# A helical minibinder on the sheet of holo-[acyl-carrier-protein] synthase

The binder covers a stretch of β-sheet on bacterial holo-[acyl-carrier-protein] synthase, where hydrophobic side chains lie beside small polar ones and a proline-containing turn. Two helices joined by a short loop rest across this surface. Every structure and binding effect described here is predicted by computation, not measured.

Target sequence: MILGIGVDLVDMRRIEYLLDKFGDRFIQKIFTPEEQTYAAQSPHPLRAYANRFAAKEAAAKALGTGIRQGIGWQDIEVFRTSSGAPNLYFHRKAYEKLVSHVPVGYTGVLHVSFSDEPPYSTAFVVISAVPLGQILP

Starting binder: SSEEQKRKYLEELIALLERMIKAFKGMLGEAAKRGEITPEQAQRHLQKLKEFAERLIEIEKNQ

A model of the two together, with the target as the first chain:
């Protein structure tokens, strides 16, 4: 069953401005060490940062909170699966909020997709619940 | 029945995804009016969202 859906459109020029103005302070506030490593090694670092920023916003919308209510930017982490597909981890308060929406006998599953056409980056996030003992790709 | 519950769920999912696509199309339209993207760029973003929605419906249909 679907618990929540979020979409976010990010102007890459806004992300570039924040990187130029605040540098590492912006990076370290918003992105996890793993996300920073991925983006720094990407052939398109600005796109990698913008995609992850959009994914965090979209995930927070899908969760129903936004980046607030004790949920920080680094409580939502983008990673790549073994197949190279994007996915999300929720940490700390974001994880607690997710679990609060998941019915007894179910587990939460996250789906993420990116679309980037400069100067915009778009992220789509779906939060679903699947029965315990059944994990779907 | 279980079939009826699944059909109702899929209808609700489709309706939710349609509302999300419509809202996103509006956002892309405003960016295009401001000259920030071309209509072709806006259509590519919209097409990607539609493909994601179709894949999600297919996944949920086959559960």
């Amino acid at each position: 069953m679907i618990l929540g859906i979020g979409v976010d459109l990010v102007d890459m020029r806004r992300i570039e401005y924040l990187l130029d103005k605040f540098g590492d302070r912006f990076i370290q506030k918003i992105f996890t060490p793993e996300e920073q490593t991925y983006a720094a090694q990407s052939p398109h670092p600005l796109r990698a940062y913008a995609n992850r920023f959009a994914a965090k916003e979209a995930a927070a919308k899908a969760l129903g909170t936004g980046i607030r209510q004790g949920i920080g930017w680094q409580d939502i982490e983008v990673f790549r699966t073994s197949s190279g597909a994007p996915n999300l981890y929720f940490h700390r308060k974001a994880y607690e909020k997710l679990v609060s929406h998941v019915p007894v006998g179910y587990t939460g599953v996250l789906h993420v997709s990116f679309s980037d056409e400069p100067p915009y980056s778009t992220a789509f996030v779906v939060i679903s619940a699947v029965p315990l003992g059944q994990i779907l790709p | 029945s279980s079939e009826e519950q699944k059909r109702k769920y899929l209808e609700e999912l489709i309706a939710l995804l349609e509302r999300m696509i419509k809202a996103f199309k509006g956002m892309l339209g405003e960016a295009a009016k401001r000259g920030e993207i071309t209509p072709e760029q806006a259509q590519r973003h919209l097409q990607k969202l539609k493909e994601f929605a179709e894949r999600l419906i297919e996944i949920e249909k086959n559960q």

Each mutant is compared with the parent, the best design up to that point. Residues belong to the binder unless identified as the target's.

## Along the helices

What happens with leucine in place of Tyr9?

Result: predicted affinity stays about the same. Tyrosine, in the first helix, rests against target Met1 and hydrogen-bonds to the backbone of target Ile2. Leucine keeps only the former contact, so the bond seems dispensable.

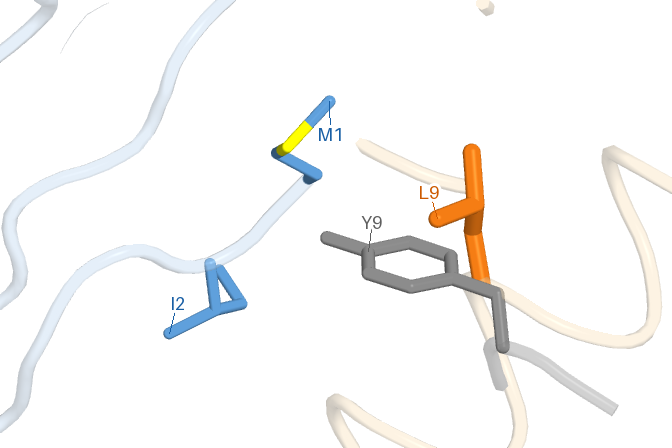
Leucine (orange) in place of Tyr9 (gray), with target Met1 and Ile2 (blue). The close-ups each come from a single predicted structure, whose polar contacts are dashed; the text follows the consensus of the predictions, so the two can differ.

And with glutamate in place of Tyr9?

Result: the ranking again holds level. Glutamate also meets target Met1, while Met27 gains contact with target Asp8. The position appears tolerant, and the parent keeps its tyrosine.

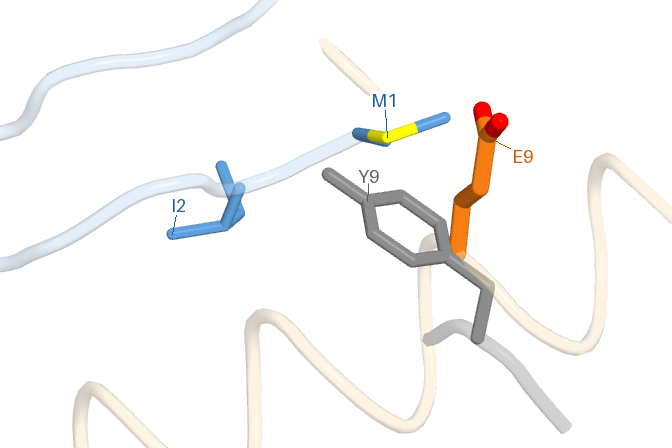
Glutamate in place of Tyr9, beside target Met1 and Ile2.

What about lysines in place of both Leu17 and Phe52?

Result: the mutant ranks worse. Leu17 only grazes target Ile5, whereas Phe52, in the second helix, covers target His111, Ser113, Phe124 and Val126. Losing that ring is a plausible cause, but the mutations come together and the mutant cannot be placed reliably on the target.

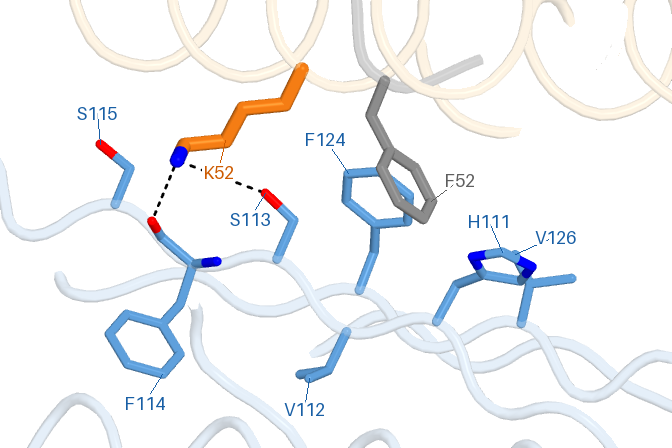
Lysine in place of Phe52, with target residues including His111, Ser113, Phe124 and Val126.

How does alanine in place of Leu16 fare?

Result: predicted affinity rises sharply, and this mutant becomes the parent. Both side chains touch target Ile5, so the contacts do not explain the gain. Perhaps the smaller one lets the helix settle more comfortably.

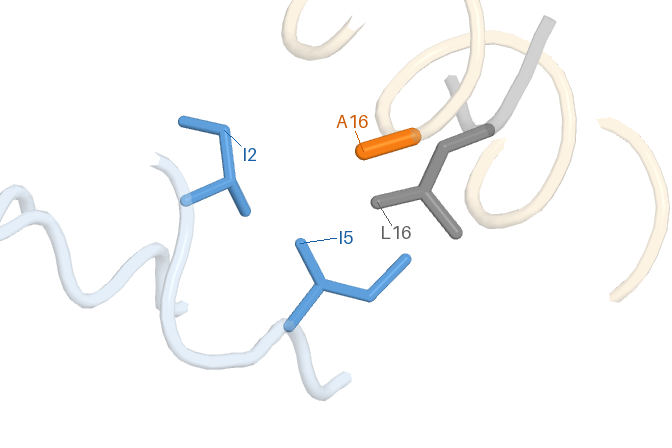
Alanine in place of Leu16, near target Ile2 and Ile5.

## The target's turn and neighbouring strands

What follows from glutamate in place of Gln41 and alanine in place of Arg44?

Result: predicted affinity falls. Position 41 loses its hydrogen bond to the backbone of target Pro118. Alanine still touches target Glu117 but cannot form arginine's salt bridge. Either loss could matter, as could the added negative charge.

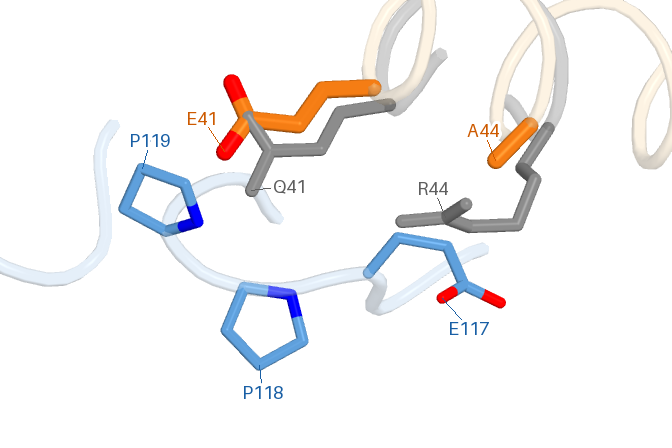
Glutamate in place of Gln41 and alanine in place of Arg44, with target Glu117, Pro118 and Pro119.

In the binder's loop, what about isoleucine in place of Glu36 and valine in place of Ile37?

Result: the pair comes out far behind in the prediction. Isoleucine removes a like charge near target Asp11, but trades a side-chain hydrogen bond to target Tyr120 for a backbone one. Valine no longer reaches target Pro119. Phe24 also loses target Leu9, and His45 its packing against target Ser115, suggesting a wider disturbance.

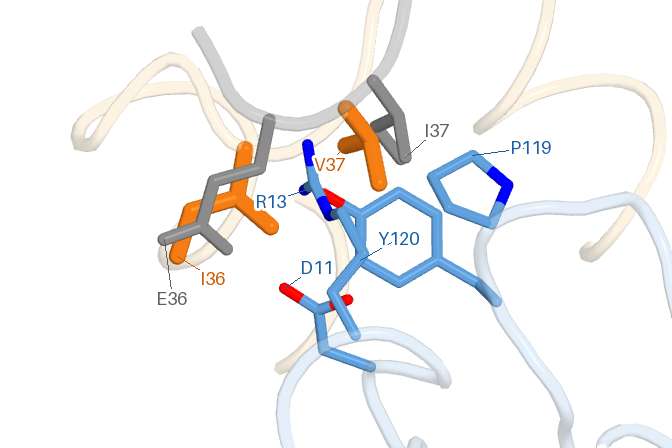
Isoleucine in place of Glu36 and valine in place of Ile37, with target Asp11, Arg13, Pro119 and Tyr120.

What does valine in place of Phe24 do?

Result: predicted affinity decreases. From the first helix, the ring spans target Val7, Leu9, Thr122 and Phe124. Valine reaches only target Val7 and is probably too short to bridge the strands.

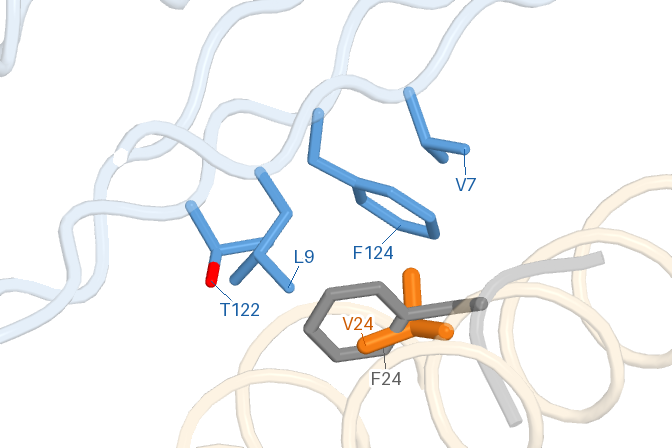
Valine in place of Phe24, with target Val7, Leu9, Thr122 and Phe124.

And leucine in place of Phe24?

Result: this mutant ranks better and becomes the parent. Leucine touches target Val7 and Thr122, while Met20 and Lys48 gain contact with target Phe124. It may be long enough to bridge the strands yet compact enough to let its neighbours close in.

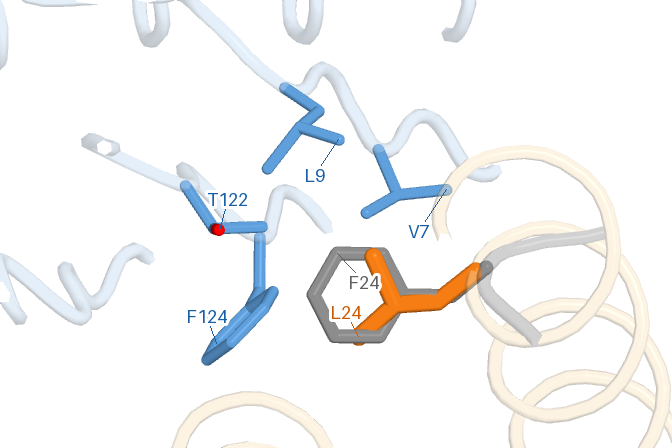
Leucine in place of Phe24, with target Val7, Leu9, Thr122 and Phe124.

What comes of phenylalanine in place of Leu28 with valine in place of Glu36?

Result: the mutant comes out behind in the prediction. Either residue at position 28 meets target Leu9. Valine rests against target Tyr120 without glutamate's hydrogen bonds. Elsewhere, Glu12 loses its bond to the backbone of target Ile2, and Lys48 leaves target Phe124. Neither mutation can be blamed alone.

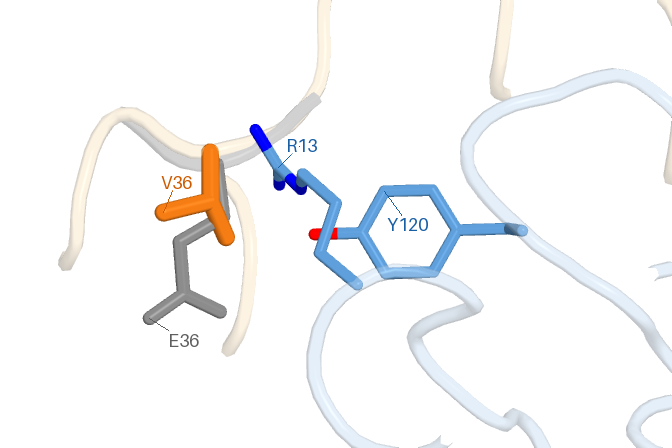
Valine in place of Glu36, with target Arg13 and Tyr120.

## Across the face of the sheet

How about isoleucine in place of Arg19 and tyrosine in place of Lys50?

Result: predicted affinity hardly moves, so the parent stays. Isoleucine firms up a faint contact with target Ile5, while position 50 makes no lasting contact either way. Gains and losses elsewhere may cancel.

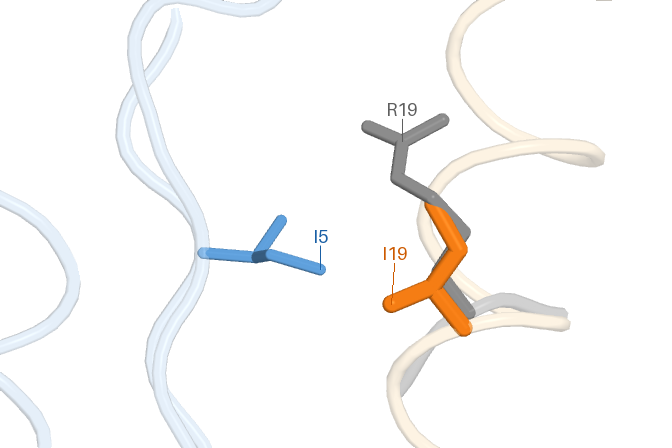
Isoleucine in place of Arg19, beside target Ile5.

What happens with arginine in place of His45?

Result: predicted affinity falls. Histidine, in the second helix, hydrogen-bonds to target Ser115 and Thr122. Arginine loses these bonds, though it still touches target Tyr120 and bonds to the backbone of target Glu117. A compact ring probably suits the two hydroxyl groups better than a long, flexible chain.

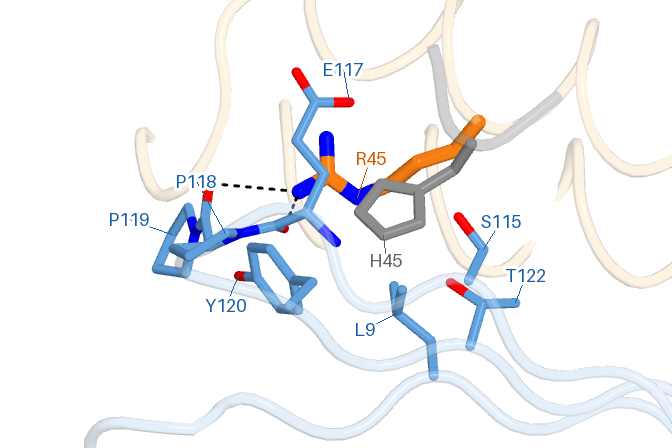
Arginine in place of His45, with target residues including Ser115, Glu117, Tyr120 and Thr122.

And with histidine in place of Met20?

Result: the mutant ranks far worse. Both residues lie against target Ile5, Val7 and Phe124, so the likely cost is burying a polar ring on a hydrophobic patch. Contacts appear around the binder's loop, but Glu12 and Ala16 lose target Ile2, and Met27 loses target Val7.

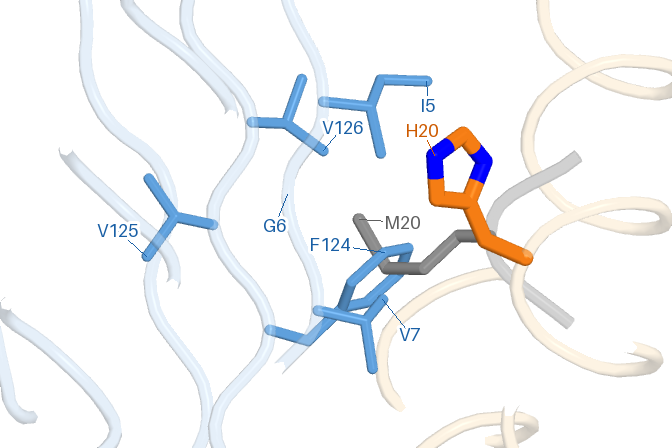
Histidine in place of Met20, with target residues including Ile5, Val7 and Phe124.

What do isoleucine in place of Ala23 and leucine in place of Ala31 do?

Result: predicted affinity increases, and both mutations pass into the parent. Where the alanines only skim the surface, Ile23 meets target Val7, and Leu31 meets target Leu9 and Tyr120. Met20, Leu24 and Gln41 gain contacts, while Leu28 and Lys48 lose some. Fuller hydrophobic coverage probably helps, though each mutation's share is unknown.

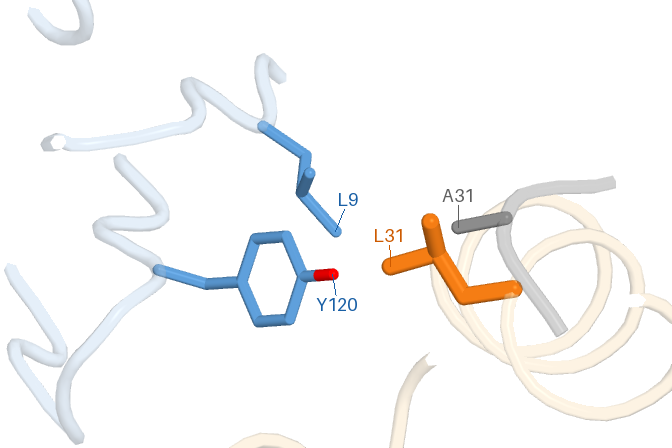
Leucine in place of Ala31, with target Leu9 and Tyr120.

## Around the target's His111 and Val126

How does glutamate in place of Leu56 fare?

Result: it comes out behind in the prediction. Leucine, in the second helix, touches target His111 and Val126. Glutamate adds a hydrogen bond to the histidine, but both it and Phe52 lose the valine. The bond apparently does not repay the lost packing.

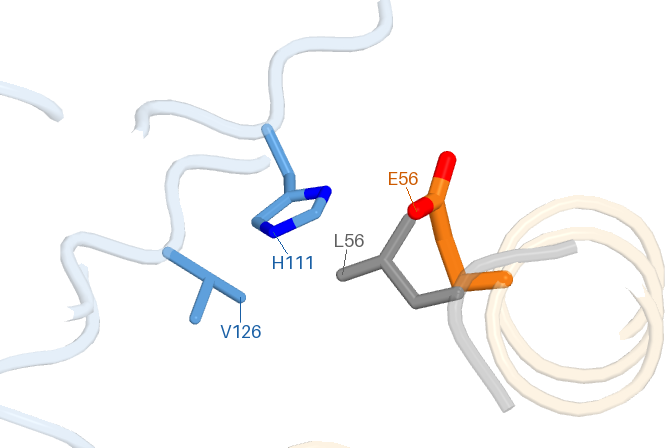
Glutamate in place of Leu56, with target His111 and Val126.

What about aspartate in place of Leu17?

Result: the ranking is essentially unchanged, and leucine stays. It only brushes target Val126, so there seems little to lose when aspartate makes no lasting contact. Glu12 gains target Met1, while Met20 loses target Phe124.

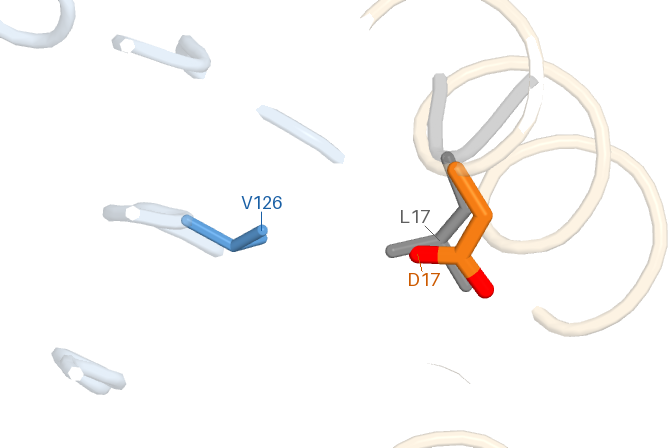
Aspartate in place of Leu17, with target Val126.

What does phenylalanine in place of Glu60 change?

Result: predicted affinity holds steady, and the parent is kept. The ring reaches target Ile2, where glutamate has no regular partner, but Tyr9 loses target Ile2 and Ser128. One contact may simply substitute for another.

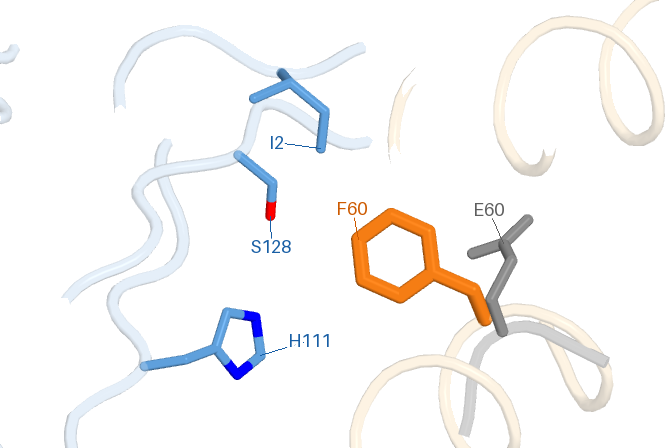
Phenylalanine in place of Glu60, with target Ile2, His111 and Ser128.

What follows from tryptophan in place of Leu17 and threonine in place of Leu56?

Result: predicted affinity falls steeply. Tryptophan now rests on target Val126, but position 56 and Phe52 both lose it, with threonine retaining only target His111. The bulky ring may displace its neighbours, or threonine may be too small and polar; this pair cannot tell us which.

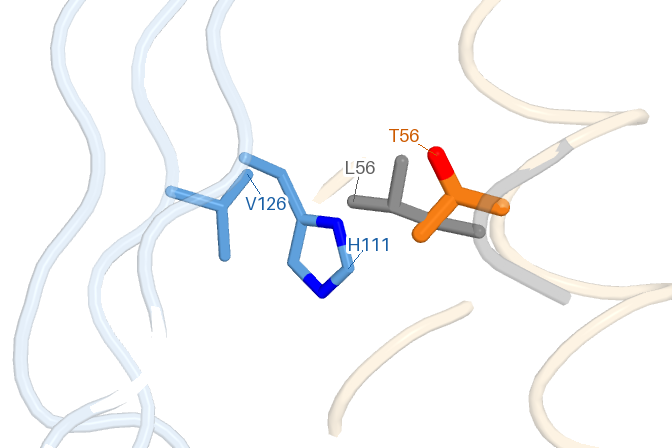
Threonine in place of Leu56, with target His111 and Val126.

## The whole interface

The best design carries alanine in place of Leu16, isoleucine in place of Ala23, and leucines in place of Phe24 and Ala31. It ranks far better than the start, and its interface is predicted with confidence.

Final binder: SSEEQKRKYLEELIAALERMIKILKGMLGELAKRGEITPEQAQRHLQKLKEFAERLIEIEKNQ

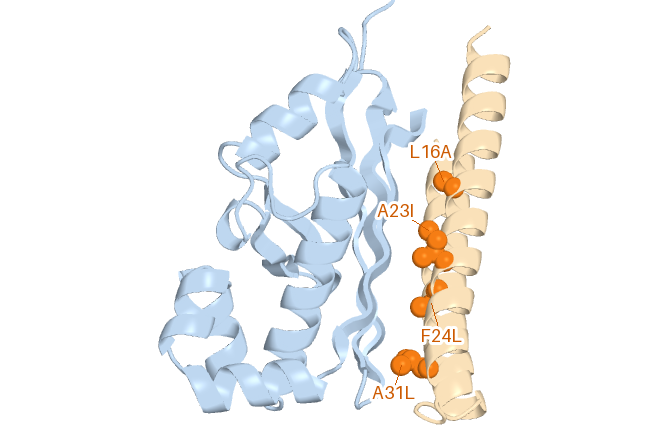
The final complex, with the target pale blue, the binder pale orange and side chains that differ from the start as orange spheres.

What, then, does this target want? Along the first helix, the predictions favor hydrophobic side chains of the right size: alanine at 16, methionine at 20, leucine at 24 over either valine or phenylalanine, and the larger pair Ile23 and Leu31. Together they cover the target's strand from Ile2 to Leu9 and reach the strand beside it.

On the second helix, the predictions favor His45 bonded to target Ser115 and Thr122, and hydrophobic Leu56 against target Val126. Paired mutations also suggest keeping aromatic Phe52, the loop's Glu36 and Ile37, and the polar links from Gln41 and Arg44 to the target's turn.

They argue against polar groups at 20 or 56, a short side chain at 24 and arginine at 45. Positions 9, 17, 19, 50 and 60 each tolerate some change, with no predicted gain.